The target is the damage-inducible protein DinB from Bacteroidota.

Target sequence: MKDFLLQYIRYNDWANKRIAKFILDNCSAEQIDKEIKSSFPSLKKTLLHIWGAESIWLQRLKGDSPEVWKGSTFSGSIDELCKEISQTNQDYIDFAESCGEAFLLSPFSYKNLEGKEFSNSRADAILHCVNHSSFHRGQLITILRQLDFTQLFSTDYIAYCRER

Starting binder sequence: MTERERKIARLSRILKGMAAANADLDNPDVLDIFLDAVARLSPEDSDGVLERELPGFSPSAQRALRRQARAVMEALAR

In silico complex, binder last:
């Protein structure tokens, strides 16, 4: 079970890196900030949403329950955001590698942003976080196509499995 | 209707929808929609909408929503 969770976390890192590289290599500052009708109003805002959720769940898994959603307070460049995403994903890998399997499968307690206490298995929190990011990466692909990019890349889990 | 009035109405609709759905404030999709609407208004206009709409929430939810809105306003002021 631990090896499967690590594979999924590594997949998440791989998928985020592919999107980040494409945006940094191909998108202008105007395109990155362009208002596009979606769940969130731009490429950058959608990446911030992904990062904010990954960051908050990692902090909870490490025993710190943040009170502020930092996805909307980040003021750095797209380059800085992509570095933050990469660091957060590496910290996820390092955290999971340092954990025993029984620990990852056991429950932990955390507080939501309202201060209400919840308990879930660490494995379920990890699965939720990666699934949430995958949902919004799909939105990023749609936004890129609306910006007229036609030669895109895959973030399919099976594509990751074939490349490793 | 002015652009300012549209932005005020949008934040009000978002808050009414959150209250009616008993929205989970830990849902980052809902939270980011709320915070984008706050970011597009002056602090004064946002505070006016919050004062009007937050009584529809529990006391703990009101404190949480005010905390998040304040953090966004402070980040934008920098």
């Amino acid at each position: 079970m631990k090896d499967f969770l690590l594979q999924y976390i590594r997949y998440n890192d791989w998928a985020n890196k592919r999107i980040a590289k494409f945006i940094l290599d191909n998108c202008s500052a105007e395109q990155i900030d362009k208002e596009i009708k979606s769940s969130f109003p731009s490429l950058k805002k959608t990446l911030l949403h992904i990062w904010g959720a990954e960051s908050i769940w990692l902090q909870r898994l490490k025993g710190d329950s943040p009170e502020v959603w930092k996805g909307s307070t980040f003021s750095g460049s797209i380059d800085e955001l992509c570095k933050e995403i990469s660091q957060t994903n590496q910290d996820y890998i390092d955290f999971a590698e340092s954990c025993g399997e029984a620990f990852l499968l056991s429950p932990f307690s955390y507080k939501n942003l309202e201060g209400k206490e919840f308990s879930n298995s660490r494995a379920d929190a990890i699965l939720h976080c990666v699934n949430h990011s995958s949902f919004h990466r799909g939105q990023l692909i749609t936004i890129l196509r609306q910006l007229d990019f036609t030669q895109l890349f895959s973030t399919d889990y099976i594509a990751y499995c074939r490349e490793r | 209707m002015t652009e300012r009035e549209r932005k005020i109405a949008r934040l009000s609709r978002i808050l009414k929808g959150m209250a009616a759905a008993n929205a989970d404030l830990d849902n980052p999709d809902v939270l980011d929609i709320f915070l984008d609407a706050v970011a597009r208004l002056s602090p004064e206009d946002s505070d006016g909408v919050l004062e009007r709409e937050l009584p529809g929430f529990s006391p703990s939810a009101q404190r949480a929503l005010r905390r998040q809105a304040r953090a966004v306003m402070e980040a934008l002021a920098r």

Every structure and effect described here is a computed prediction; no binding was measured.

Characterise the effect on binding of replacing binder residues D to N at position 29 and L to Y at position 35.

Result: Very unfavourable; the variant has no reliable predicted placement. In the starting design, the first template, D29 hydrogen-bonds to target H49, H132 and H136, while L35 rests against target W69 and S72. Lost charge or added bulk could be responsible.

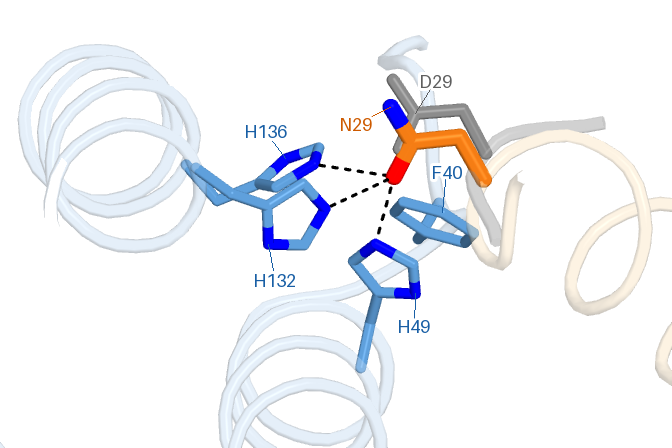
D to N at position 29 beside target F40, H49, H132 and H136, with the old side chain gray, the new one orange and target residues blue. The close-ups each come from a single predicted structure, whose polar contacts are dashed; the text follows the consensus of the predictions, so the two can differ.

Can L to R at position 25 with A to G at position 61 be regarded as beneficial?

Result: No, it is predicted to be highly detrimental. Loop residue L25 and the backbone of A61 both contact target E114 in the template. Glycine may loosen helix 4, but the variant's placement is too uncertain to tell.

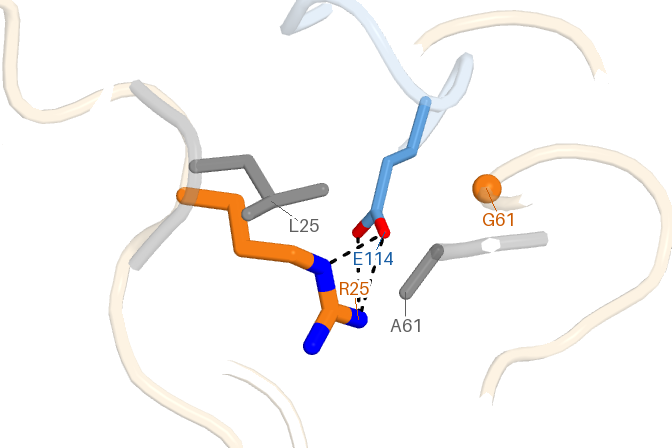
L to R at position 25 and A to G at position 61, near target E114.

Is the variant with L to M at position 25, D to P at position 29 and A to M at position 71 a weaker or stronger partner?

Result: Much weaker, the prediction suggests, with no dependable binding geometry. Proline cannot reproduce the bonds from D29 to the target histidines and may distort helix 2. The methionines' effects cannot be separated out.

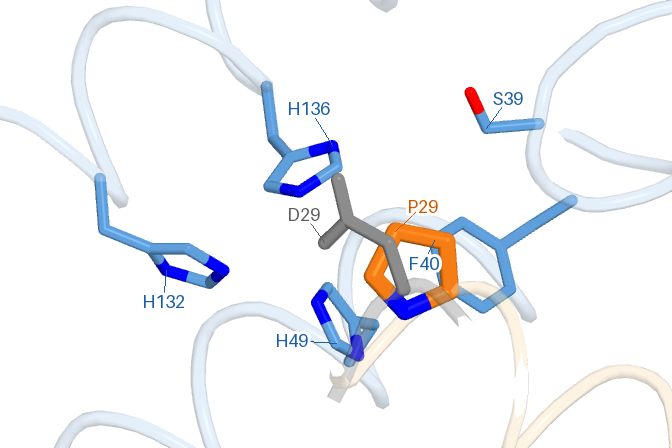
D to P at position 29, near target F40, H49, H132 and H136.

Does L to V at position 31 with S to H at position 60 weaken or strengthen the association?

Result: It greatly weakens the modelled association, leaving the binder's position uncertain. Shorter valine may miss target W69, which L31 touches, and histidine may not reproduce the hydrogen bond from S60 to target E114.

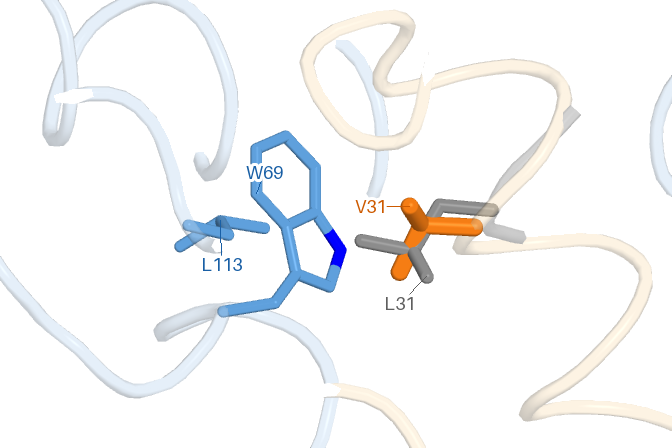
L to V at position 31, near target W69 and L113.

Could P to F at position 28 with A to M at position 64 weaken the interaction?

Result: Unlikely; it is predicted to strengthen it. P28 in helix 2 touches target H49, W69 and H132, whereas F28 reaches A53, I56, W69 and L113, a nonpolar patch that plausibly suits its ring. M64 adds contact with target L113. This variant becomes the template.

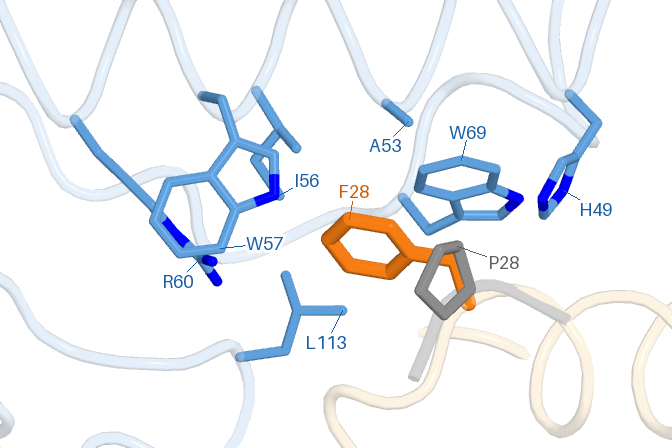
P to F at position 28, near target A53, I56, W69 and L113.

Does F to Y at position 28 with R to N at position 40 help or hurt?

Result: It hurts predicted binding badly. Y28 gains a hydrogen bond to target R60 but leaves A53 and L113, perhaps because its hydroxyl suits that patch poorly. N40 loses the salt bridge to target E35.

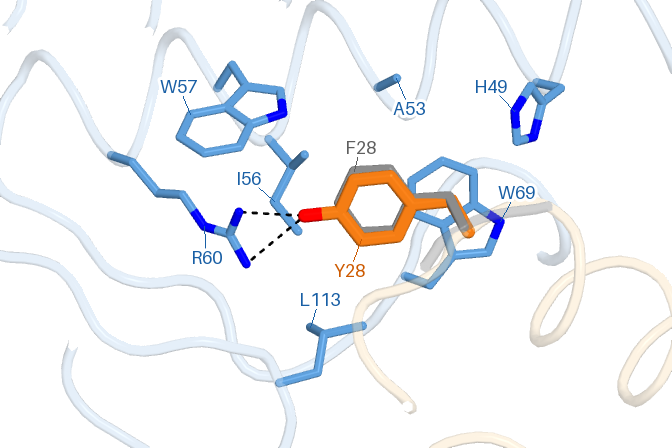
F to Y at position 28, near target A53, I56, R60 and W69.

Characterise the effect of D to Q at position 26 with D to L at position 32.

Result: Very unfavourable; predicted binding suffers greatly. Q26 gives up the salt bridge to target R60, though it bonds to E114. L32 still touches target F40 and W69 but cannot hydrogen-bond to H49, W69 and S72, suggesting that nonpolar contact is insufficient here.

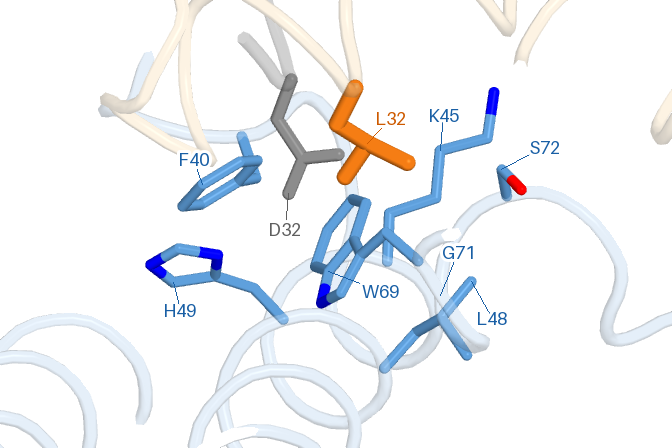
D to L at position 32, near target F40, H49, W69 and S72.

Can D to Q at position 26, F to I at position 28 and D to I at position 29 together be regarded as beneficial?

Result: No, they are computed to be severely detrimental. The bridge to target R60 disappears, I28 makes no lasting contact, and I29 trades bonds to target H49 and H136 for contact with S39 and F40. Binder D32 also loses its bond to H49.

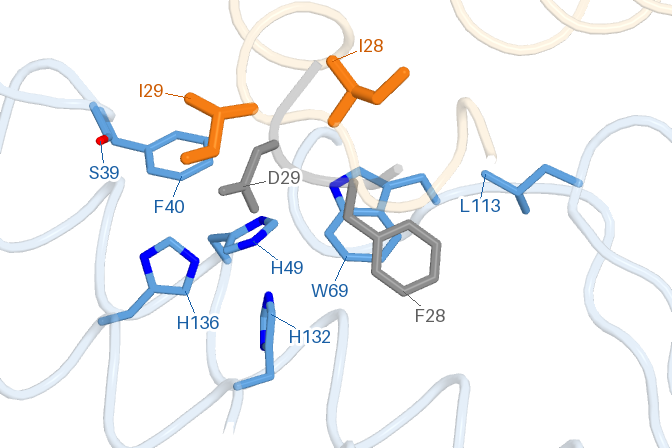
F to I at position 28 and D to I at position 29, near target F40, H49 and W69.

Is the variant with M to A at position 64 and M to W at position 73 a weaker or stronger partner?

Result: Stronger, by prediction, and it becomes the template. A64 keeps target E114 but loses L113, and W73 has no consistent target contact. Binder R67 gains a bond to the backbone of target E67, but the contacts do not clearly explain the improvement. M64 seems dispensable, which points to F28 for the earlier gain.

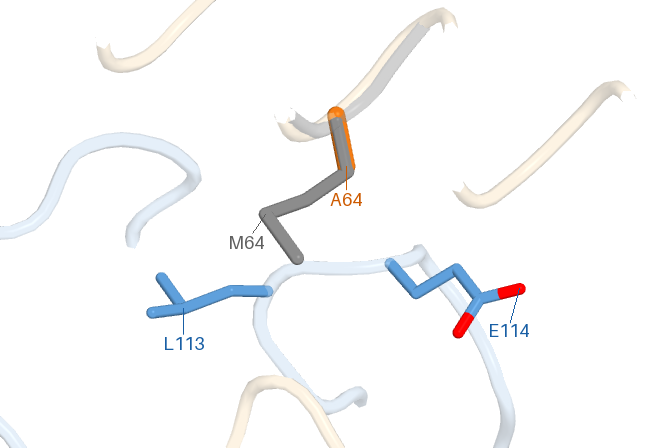
M to A at position 64, near target L113 and E114.

Does the variant with N to D at position 22, L to F at position 25 and V to A at position 30 weaken or strengthen the association?

Result: It does neither in the model, so the template stays. F25 adds contact with target L113, while binder D26 loses contact with N112 and L113, possibly cancelling the gain. Positions 22 and 30 stay off the interface.

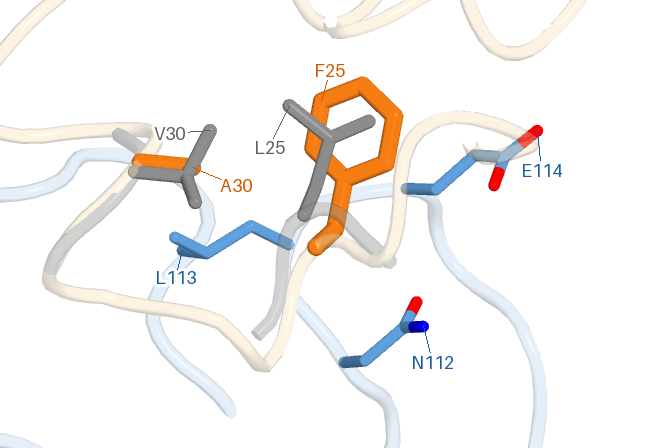
L to F at position 25 and V to A at position 30, near target N112, L113 and E114.

Could L to R at position 31, S to N at position 60 and A to L at position 64 weaken the interaction?

Result: Yes, severely; no trustworthy complex is predicted. A charge replaces the leucine against target W69, and two larger side chains may crowd target E114. Any of these could be responsible.

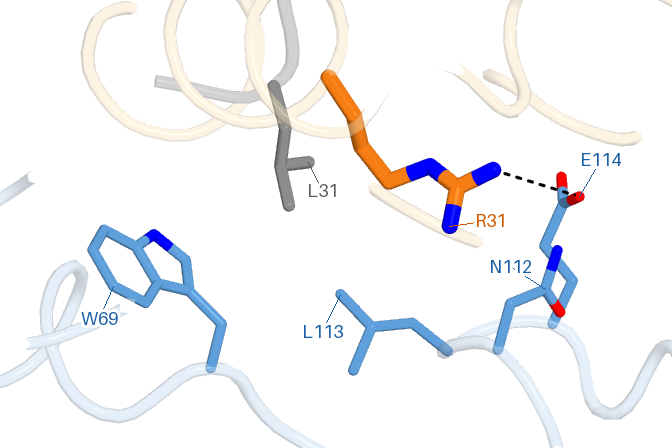
L to R at position 31, near target W69 and L113.

Does L to F at position 31 with D to S at position 32 help or hurt?

Result: It hurts considerably in the prediction. F31 touches target L113 instead of W69. Short S32 keeps the hydrogen bond to target H49 but loses those to W69 and S72. Both replacements thus appear to loosen the hold on W69.

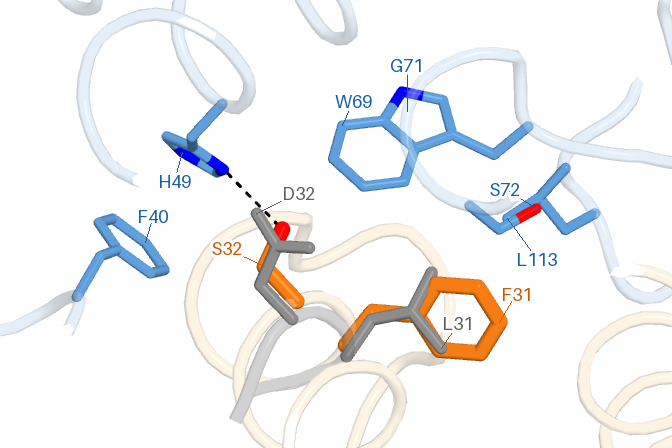
L to F at position 31 and D to S at position 32, near target H49, W69, S72 and L113.

Characterise the effect of S to E at position 12 with G to N at position 56.

Result: Neutral; predicted binding is essentially unaltered and the template stays. These positions, in helices 1 and 3, have no persistent target contact before or after, which probably explains their tolerance.

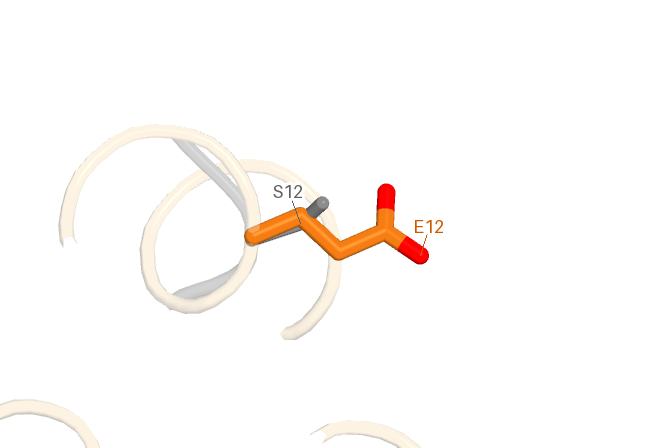
S to E at position 12, with no target residue close enough to draw.

Can D to L at position 29 with D to N at position 36 be regarded as beneficial?

Result: No, it is predicted to be detrimental. L29 lies against target S39 and F40 without bonding to H49 or H136. Uncharged N36 only grazes target K45, where D36 forms a salt bridge.

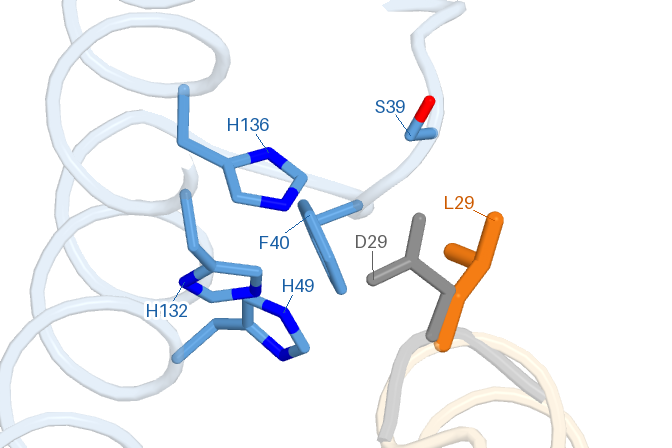
D to L at position 29, near target S39, F40, H49 and H136.

Is the variant with L to N at position 35 and R to N at position 67 a weaker or stronger partner?

Result: Far weaker, according to the model. Polar N35 keeps target S72 but loses W69. N67 only brushes target V68, seemingly too short for arginine's bonds to the backbones of target E67 and L113.

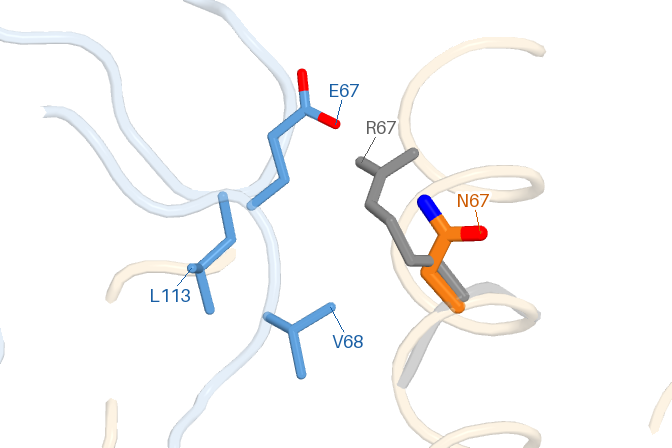
R to N at position 67, near target E67, V68 and L113.

Does L to W at position 31 with R to N at position 40 weaken or strengthen the association?

Result: It weakens the predicted association. W31 keeps target W69 and adds L113, but binder D26 loses its bond to that residue's backbone. N40 again forfeits the bridge to target E35, so tryptophan alone cannot be blamed.

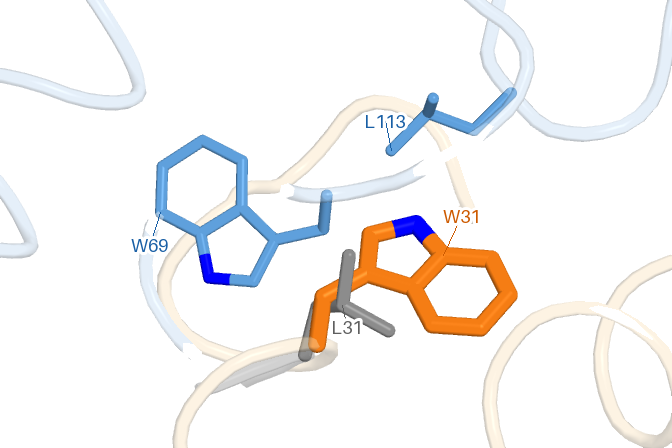
L to W at position 31, near target W69 and L113.

Could A to F at position 23, L to F at position 25 and A to G at position 39 weaken the interaction?

Result: Unlikely; predicted binding strengthens, and this becomes the template. F25 again adds target L113, while binder D26 and F28 lose contact with it. F23 and G39 make no sustained target contact. Since F25 also appears in a neutral variant, its companions may matter, but the contacts do not show how.

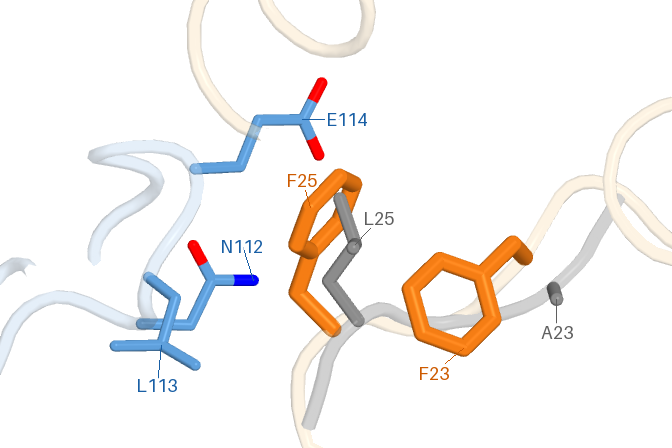
L to F at position 25 and A to F at position 23, near target N112, L113 and E114.

This last template is the best design, with a confidently modelled interface and far better predicted binding than the start. It carries the new residues F23, F25, F28, G39 and W73.

Final binder sequence: MTERERKIARLSRILKGMAAANFDFDNFDVLDIFLDAVGRLSPEDSDGVLERELPGFSPSAQRALRRQARAVWEALAR

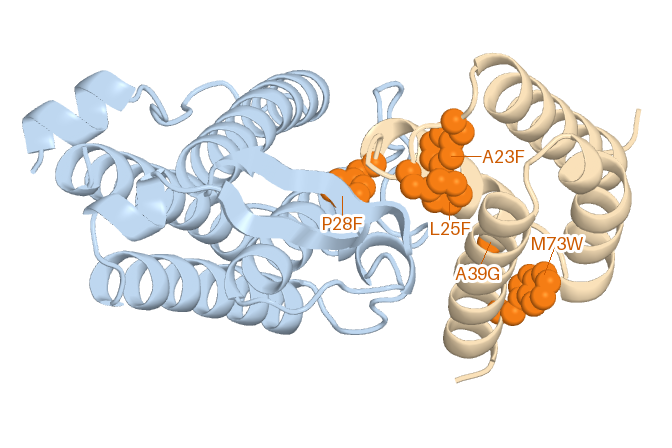
The final complex, with the target pale blue, the binder pale orange and side chains that differ from the start as orange spheres.

The predictions favor a binder whose helix 2 combines nonpolar and acidic side chains: phenylalanine at 28 against target A53, I56 and W69; leucines at 31 and 35 against W69; and aspartates at 29 and 32, hydrogen-bonding to H49 and H136, and to H49, W69 and S72, respectively. Around these, they favor salt bridges from binder D26, D36 and R40 to target R60, K45 and E35. Leucine or phenylalanine at 25, with small S60, A61 and A64, suits target E114, while long R67 and Q68 bond to the target backbone.

Because the replacements come in groups, individual roles remain inferences. The predictions argue against removing the interface aspartates, shortening R40 or R67, enlarging S60, or putting tyrosine or isoleucine at 28 or a polar residue at 31 or 35.